The nanobody in this run covered a largely hydrophobic surface on a LytTR family transcriptional regulator from Rhodocytophaga rosea. The site took in strands bearing valine and tyrosine, loops rich in leucine, and polar footholds such as an aspartate and a helix glutamine. Every structure and outcome here was computed, with binding predicted from a model's rating of the interface and never measured.

The target, possibly one domain of the full protein: MLCLYSEEKETFVLTHDNKTYLIDLSLDKLAEQLPASLFFRANRKFIVAATIVNSMQADTYGKLLVHLKAHPKLPPNLTISRDKAPAFRQWLKR

The starting nanobody: QVQLQESGGGLVQAGGSLRLSCAASGNTLLILAMGWYRQAPGKERELVASISDDGRTDYADSVKGRFTISRDNAKNTVYLQMNSLKPEDTAVYYCAALKLIIIRGSGNPNAVKYYWGQGTQVTVSS

Predicted starting complex, target first:
């Protein structure tokens, strides 16, 4: 499983075989149930697995620009807020 | 429904090795992780090792460096290689699978579920 994302008020699961599945739970509820060791709530639209993260870089304000693996249904990058950046770095180190 | 079948348990002398296997069958869609838990008499079931569908591993501190979890590339079978076994490793070892359940229109508030095997006994004699 690569990530979960919100689009048009619906929640989708993207899998390694490029399939998407619709699920009847919000990302907020899924974040409560998913193992935090395996998944990180990157922003309001995305919960990600570590495997889709290619690289990251900090800006001058402390936000992280996270470059994702190339995939037709994924944006090329995500932004992690300053407040979440330390947790994201620690989560990836595991 | 997912069925988990463990094998490979038994009796071994301290310092020895065993390899546990767990095969998953049935509806294996969206298994997020598989792993091993153990329960000694009079104790609670504890995590031993887990491996995610993307290959990340986690180990209990008491087994780090001695146990190795691995997965068949087909992703339906996991293994636990247990080396340098100690009497305190004696327990029933349970395979577990964590699955995301796709339920449309059910009103079910829980989408993440554990499935368990029946357990296999590991006994380490001194």
């Amino acid at each position: 499983m690569l990530c979960l994302y919100s689009e048009e008020k619906e929640t989708f699961v993207l899998t390694h075989d490029n399939k998407t599945y619709l699920i009847d739970l919000s990302l907020d509820k899924l974040a409560e149930q998913l193992p935090a060791s395996l998944f990180f709530r990157a922003n309001r639209k995305f919960i990600v697995a570590a495997t889709i993260v290619n690289s990251m870089q900090a800006d001058t304000y402390g936000k992280l620009l996270v470059h994702l693996k190339a995939h037709p249904k994924l944006p090329p990058n995500l932004t992690i807020s300053r407040d979440k950046a330390p947790a994201f770095r620690q989560w990836l180190k595991r | 429904q997912v069925q988990l079948q463990e094998s490979g348990g038994g009796l071994v002398q301290a310092g020895g090795s065993l390899r546990l296997s767990c095969a998953a069958s049935g509806n294996t869609l969206l298994i997020l992780a598989m792993g091993w838990y153990r329960q000694a008499p009079g104790k609670e079931r504890e995590l031993v090792a887990s491996i995610s569908d993307d290959g990340r591993t986690d180990y209990a501190d008491s087994v780090k460096g001695r146990f190795t979890i691995s997965r068949d590339n087909a992703k339906n079978t996991v293994y636990l290689q247990m080396n340098s076994l100690k009497p305190e490793d004696t327990a029933v070892y349970y395979c577990a699978a964590l699955k995301l359940i796709i339920i449309r229109g059910s009103g079910n508030p829980n989408a993440v579920k554990y499935y368990w095997g029946q357990g296999t006994q590991v006994t380490v004699s001194s």

Numbering runs sequentially along each chain and follows no antibody scheme. At the start, the binder's CDR1 reached target Met1, Tyr21 and Phe39, its CDR2 lay by target Leu38, Thr51 and Arg94, and its long CDR3 spanned target Val13, Tyr21 to Asp24, and Gln33 to Pro35. Each step swapped binder residues in the baseline, the best design up to that point.

## Step 1: Asp54Trp/Leu100Trp/Ile101Tyr

The triple swap Asp54Trp/Leu100Trp/Ile101Tyr weakened predicted binding. Beforehand, Asp54 in CDR2 had rested against target Thr51, while in CDR3 Leu100 met target Val13 and Ile23 and Ile101 just grazed Ile23. The variant could not be placed reliably on the target. The aromatic rings may have been too bulky, but no single swap could be blamed, and all were dropped.

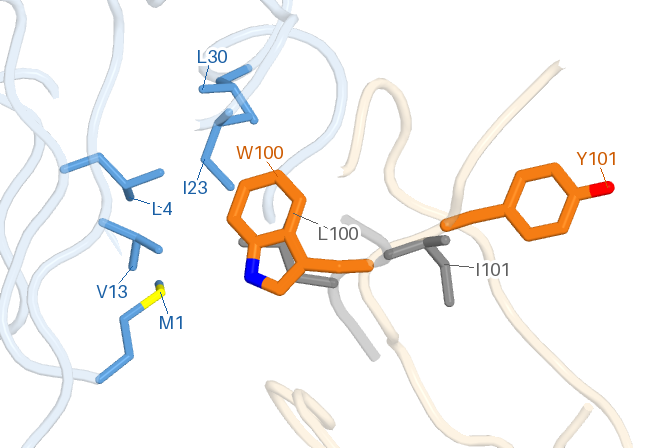
Leu100Trp and Ile101Tyr near target Val13, Ile23 and Leu30, with old side chains in gray, new ones in orange and target residues in blue. The close-ups each come from a single predicted structure, whose polar contacts are dashed; the description keeps to bonds found in a majority of the models.

## Step 2: Leu100Gln

With Leu100Gln alone, predicted binding was far weaker, and again no trustworthy complex emerged. Glutamine is close to leucine in size but ends in a polar amide. Next to target Val13 and Ile23, that amide would probably give up water without finding a hydrogen-bond partner. Leucine stayed.

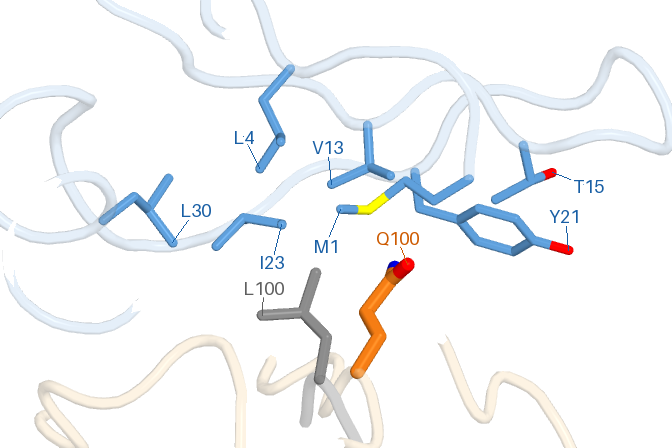
Leu100Gln among target Val13, Tyr21, Ile23 and Leu30.

## Step 3: Leu100Ile

Leu100Ile left predicted binding about the same. Isoleucine held on to target Ile23 and traded Val13 for Met1 and Leu34, while the binder's Leu30 picked up target Tyr21. The patch seemed to accept either shape of medium aliphatic side chain. With nothing gained, the baseline kept leucine.

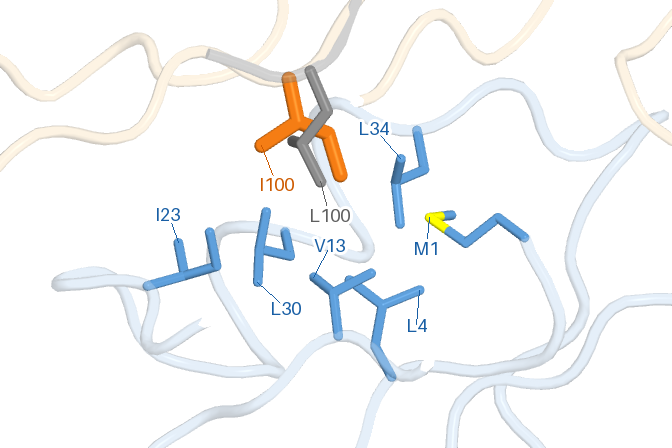
Leu100Ile with target Met1, Val13, Ile23 and Leu34.

## Step 4: Ala111Gly

Predicted binding grew stronger with Ala111Gly in CDR3, which became the baseline. Alanine's backbone had hydrogen-bonded to target Gln33, whereas glycine only skimmed Ile23, Leu25 and Gln33. Backbone bonds from binder Gly105 to target Asp24 and from binder Pro109 to target Gln33 also vanished, and binder Ile102 gained contact with target Ile23.

These changes did not readily explain the gain. Glycine's flexibility may have let the loop settle better against the hydrophobic surface.

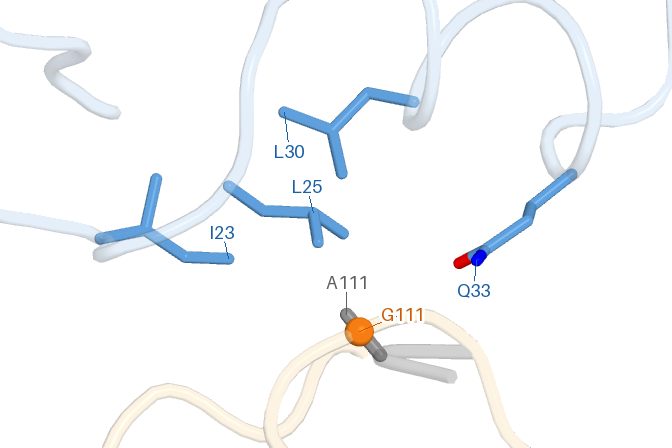
Ala111Gly beside target Ile23, Leu25 and Gln33.

## Step 5: Leu32Trp

Leu32Trp in CDR1 made predicted binding much weaker. Leucine had nestled against target Met1 and Phe39, and with tryptophan the model found no convincing way to dock the binder. Both residues are hydrophobic, so the likely trouble was fitting a large, rigid ring system into leucine's space. The swap was discarded.

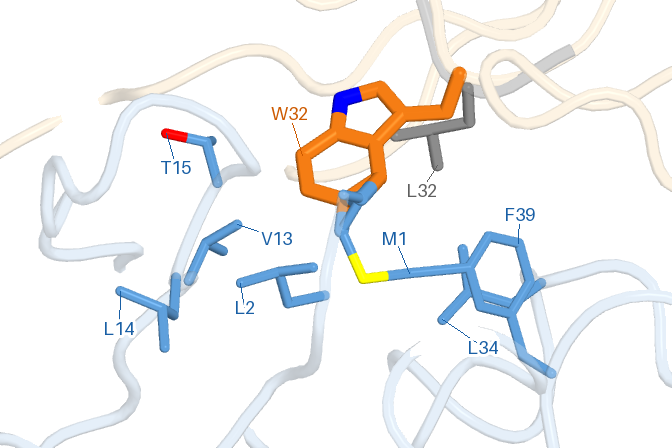
Leu32Trp near target Met1, Leu34 and Phe39.

## Step 6: Leu29Phe

Leu29Phe, also in CDR1, made little difference to predicted binding. In this baseline leucine only brushed target Tyr21. Phenylalanine lay more fully against it, and binder Asp53 gained a hydrogen bond to target His16. The position evidently had room for a ring, but the added contact brought no clear benefit, so leucine remained.

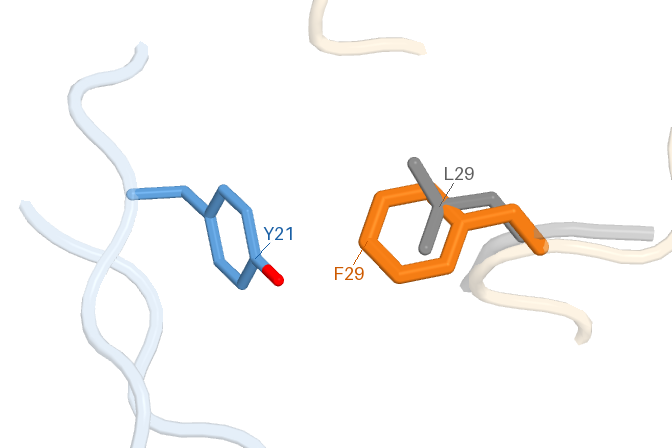
Leu29Phe next to target Tyr21.

## Step 7: Asp53Phe

Asp53Phe in CDR2 strengthened predicted binding and was carried forward. Aspartate had made a hydrogen bond to the backbone of target Met1. Phenylalanine instead settled among target Met1, Leu38, Phe39 and Ala49, a nonpolar cluster that presumably suited a ring better than a charge.

Elsewhere, binder Leu30 gained target Met1 and Val13. Binder Leu100 let go of Val13, and binder Arg56 lost target Ala50 and its bond to the Trp91 backbone. The new hydrophobic contacts apparently outweighed those losses.

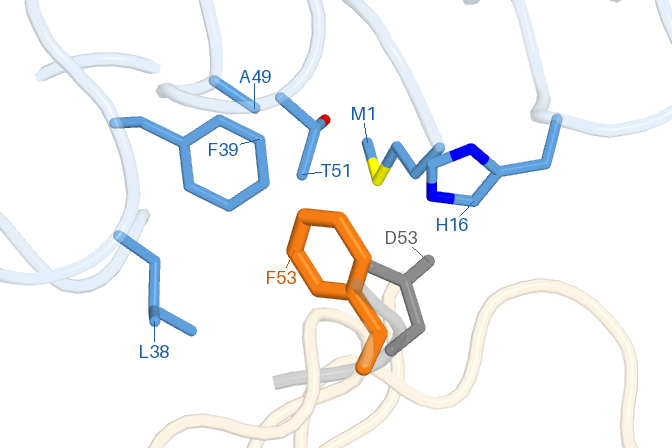
Asp53Phe with target Met1, Leu38, Phe39 and Ala49.

## Step 8: Leu30Ala

Predicted binding was far weaker after Leu30Ala in the binder's CDR1. Leucine had covered target Met1, Val13 and Thr15, while alanine kept no consistent contact, and the binder shifted on the target. Binder Leu29, Leu32 and Phe53 lost target Tyr21, Phe39 and Leu38, respectively.

New contacts from binder Asp54 to target Thr51, and from binder Arg56 to target Leu38 and Ala50, did not compensate. The leucine, which was retained, seemed to help hold its neighbours in position.

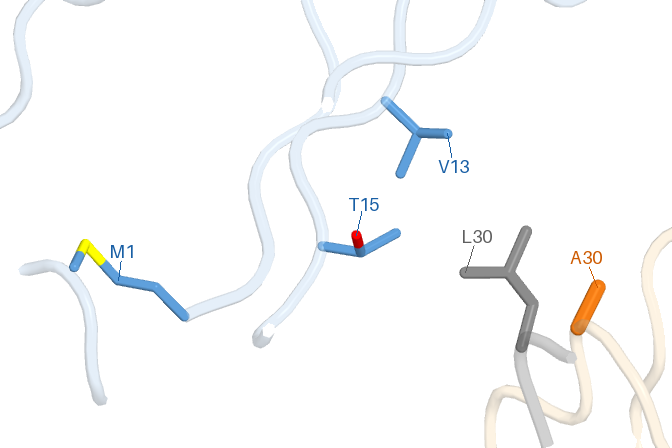
Binder Leu30Ala facing target Met1, Val13 and Thr15.

## Step 9: Gly111Ala

Gly111Ala, which reversed the earlier swap with Phe53 now present, gave weaker predicted binding. Where glycine had lightly touched target Leu25 and Gln33, alanine leaned on Gln33 and bonded to it through its backbone. The backbone bonds from binder Gly105 and Pro109 also returned.

However, binder Leu100 and Ile102 both lost target Ile23, with Leu100 moving to target Val13 and binder Leu30 leaving it. In this version of the loop, covering Ile23 may have mattered more than the hydrogen bonds. The baseline kept glycine.

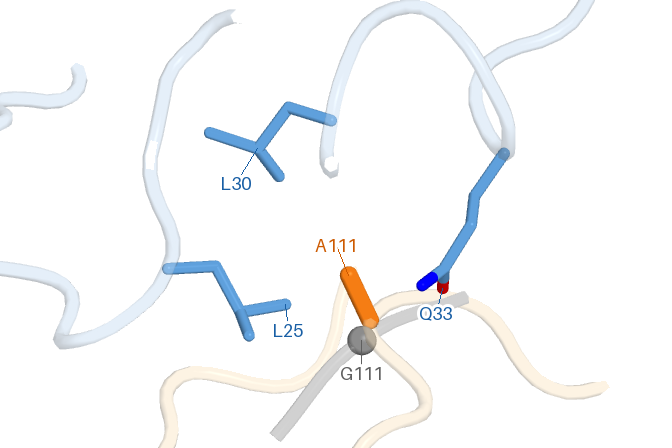
Gly111Ala beside target Leu25, Leu30 and Gln33.

## Step 10: Asn110His

Asn110His in CDR3 weakened predicted binding and was set aside. Asparagine had rested on target Leu25. Histidine kept that contact, extended to Ile23 and Asp24, and hydrogen-bonded to the Asp24 backbone. The contacts did not account for the result, a reminder that touching more of the target need not help.

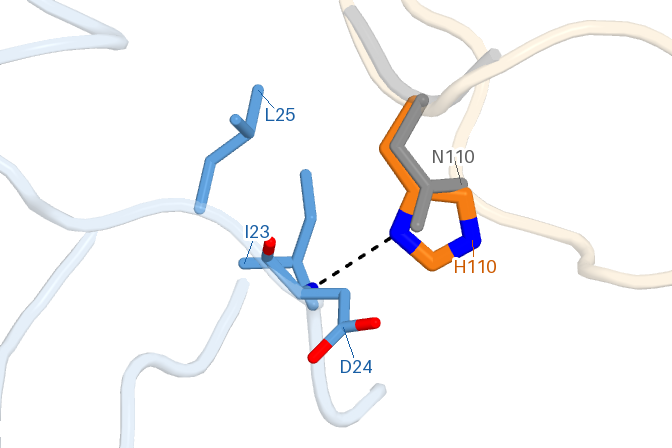
Asn110His against target Ile23, Asp24 and Leu25.

## Step 11: Phe53Trp

Enlarging the CDR2 ring with Phe53Trp led to weaker predicted binding. Of phenylalanine's partners on the target, Met1, Leu38, Phe39 and Ala49, tryptophan kept only Met1. It was probably too large to sit in the same hollow, and phenylalanine stayed.

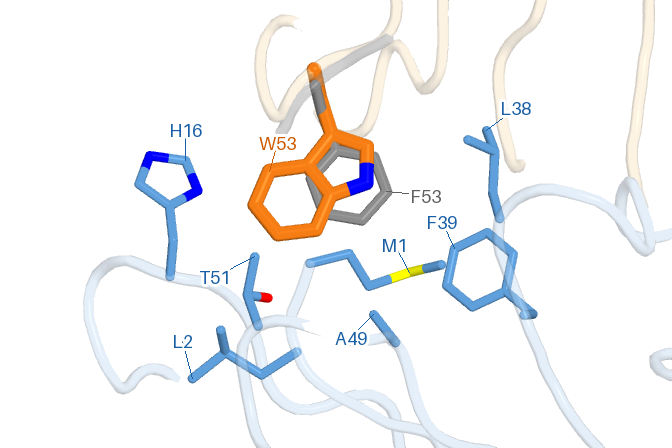
Phe53Trp near target Met1, Leu38, Phe39 and Ala49.

## Step 12: Leu100Phe

Leu100Phe left predicted binding much weaker. Leucine had been resting on target Ile23, but the ring lay against target Leu25, Leu30, Gln33 and Leu34. Binder Val112 lost both its side-chain contact and its backbone bond with target Gln33, and binder Ile102 came off target Tyr21.

The ring seemed to find room at its neighbours' expense, so it was not kept. Together with the glutamine and isoleucine results, this suggested that position 100 needed both nonpolar character and moderate size.

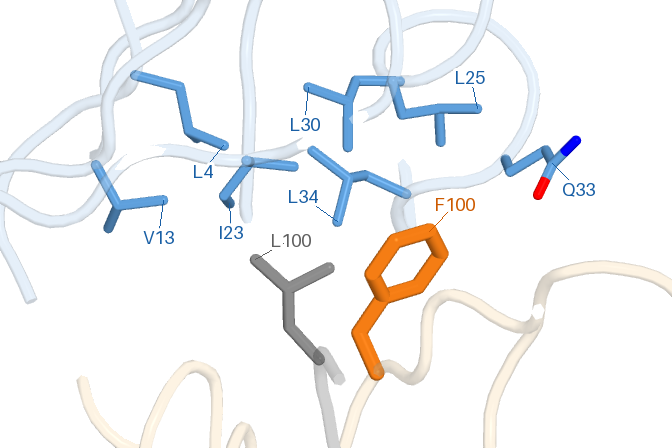
Leu100Phe among target Ile23, Leu25, Leu30, Gln33 and Leu34.

## Step 13: Phe53Tyr/Gly111Ser/Val112Asp

Together, Phe53Tyr/Gly111Ser/Val112Asp made predicted binding far weaker, with no dependable placement of the binder. Each swap added polarity: a hydroxyl on the ring by target Leu38 and Phe39, another near target Leu25 and Gln33, and a charge where valine had met target Gln33 and Leu34. Burying any of these could be costly, but their effects could not be separated. None was adopted.

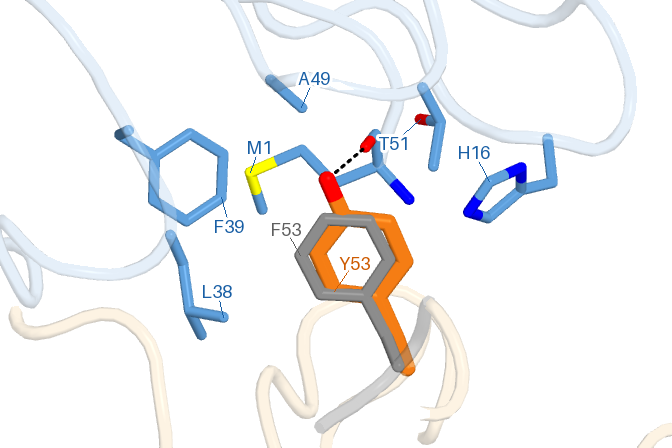
Phe53Tyr with target Met1, Leu38, Phe39 and Ala49.

## Step 14: Ile102Leu/Gly105Phe/Gly111Ala

The CDR3 combination Ile102Leu/Gly105Phe/Gly111Ala produced stronger predicted binding and became the baseline. Position 102 kept target Tyr21 and moved from Ile23 to Val13, and binder Leu100 also went from Ile23 to Val13. Position 105, previously without a stable contact, bonded to target Asp24 through its backbone, though its new ring made no evident contact. Binder Ala111 and Pro109 regained backbone bonds to target Gln33, and binder Ile103 formed a new backbone-to-backbone bond with target Asp24.

Gly111Ala alone had been unfavorable, so the gain presumably depended on one or both of its companions. Together they may have let the loop make its hydrogen bonds while still fitting the hydrophobic strands.

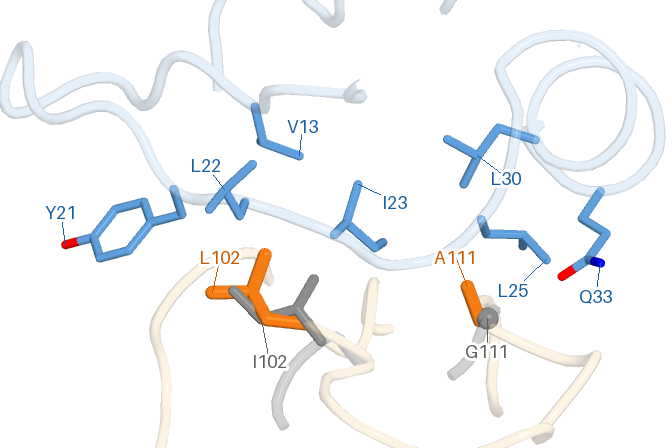
Ile102Leu and Gly111Ala with target Val13, Tyr21, Ile23 and Gln33.

## Step 15: Arg104Ile

Predicted binding weakened with Arg104Ile in CDR3. Arginine had lain along target Leu22 and Asp24 and formed a salt bridge with Asp24. Isoleucine turned to target Ile23 and Leu25, and binder Leu100 and Leu102 also reached Ile23. Meanwhile, binder Ile103 and Phe105 lost their backbone bonds to target Asp24, as did binder Val112 to target Gln33. The salt bridge probably helped align the loop, and arginine was retained.

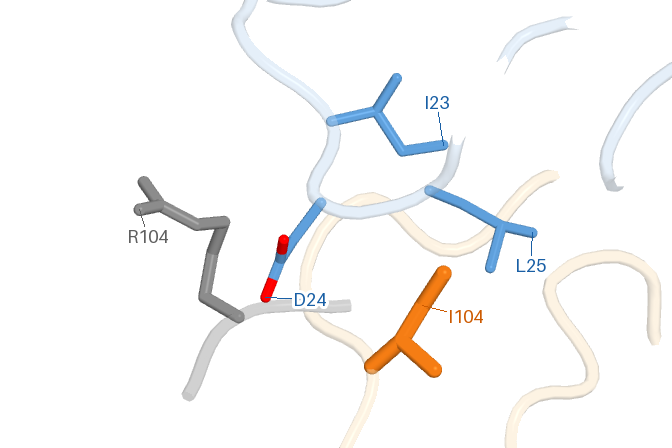
Arg104Ile by target Ile23, Asp24 and Leu25, with the old binder laid onto the new pose.

## Step 16: Ser52Trp/Asp54Thr/Ile103Phe

Ser52Trp/Asp54Thr/Ile103Phe gave much weaker predicted binding and was not kept. In CDR2, Ser52 had sat against target Leu38 and Asp54 had grazed target Leu38 and Thr51, while Ile103 in CDR3 had paired with the target's Asp24 backbone. The variant yielded no credible complex. Crowding from tryptophan in a serine's place was plausible, but no swap was tested separately.

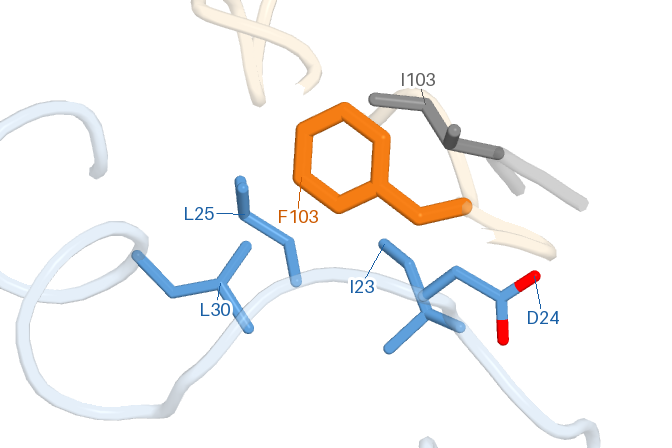
Ile103Phe near target Ile23, Asp24 and Leu25, with the variant laid onto the earlier design's pose.

## Step 17: Thr28Ile

Thr28Ile in CDR1 left predicted binding essentially unchanged. Neither threonine nor isoleucine made lasting contact with the target, so the extra hydrophobic surface probably had nothing to act on. Threonine stayed.

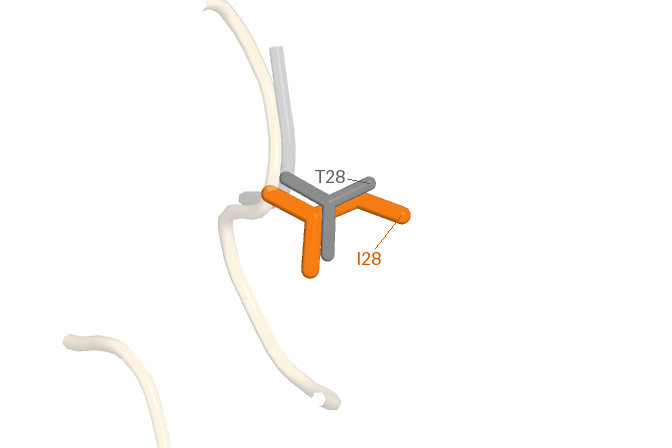
Thr28Ile, with no target residue close enough to be drawn.

## The resulting design

The best design was the baseline from step 14, which differed from the start by Asp53Phe/Ile102Leu/Gly105Phe, with position 111 back at alanine. Its predicted binding was far stronger than the starting nanobody's, and its interface was modelled with confidence.

Its sequence: QVQLQESGGGLVQAGGSLRLSCAASGNTLLILAMGWYRQAPGKERELVASISFDGRTDYADSVKGRFTISRDNAKNTVYLQMNSLKPEDTAVYYCAALKLILIRFSGNPNAVKYYWGQGTQVTVSS

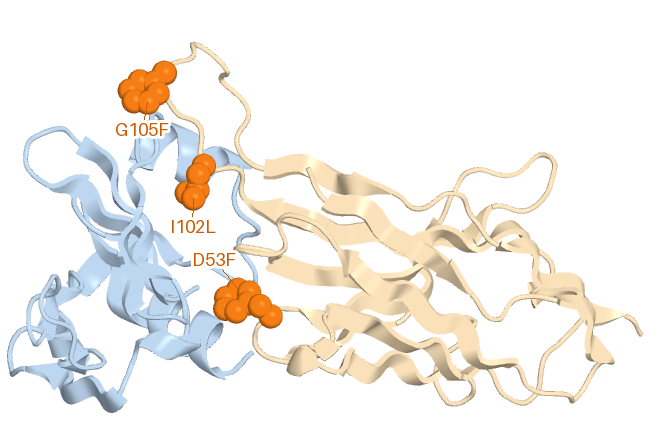
The whole final complex, with the target in pale blue, the binder in pale orange and side chains that differ from the start as orange spheres.

## What this target wants

The predictions favored hydrophobic side chains sized to their sites. These included phenylalanine at binder position 53, against target Leu38, Phe39 and Ala49, and leucines at binder positions 30 and 32, over target Val13 and Thr15 and target Pro35 and Phe39, respectively. Position 100 did best with leucine or isoleucine, and Leu102 covered target Val13 and Tyr21 in the best design.

The favored polar contacts centred on target Asp24 and Gln33. Binder Arg104 supplied the salt bridge to Asp24, flanked by backbone bonds from positions 103 and 105, while the backbones of Pro109, Ala111 and Val112 held Gln33. The choice at 111 depended on context: glycine was preferred with the original loop, and alanine appeared in the best design alongside Leu102 and Phe105.

The predictions disfavored tryptophan at binder positions 32 and 53, phenylalanine or glutamine at 100, alanine at 30, histidine at 110 and isoleucine at 104. Extra hydrophobic bulk at 28 or 29 offered no predicted gain.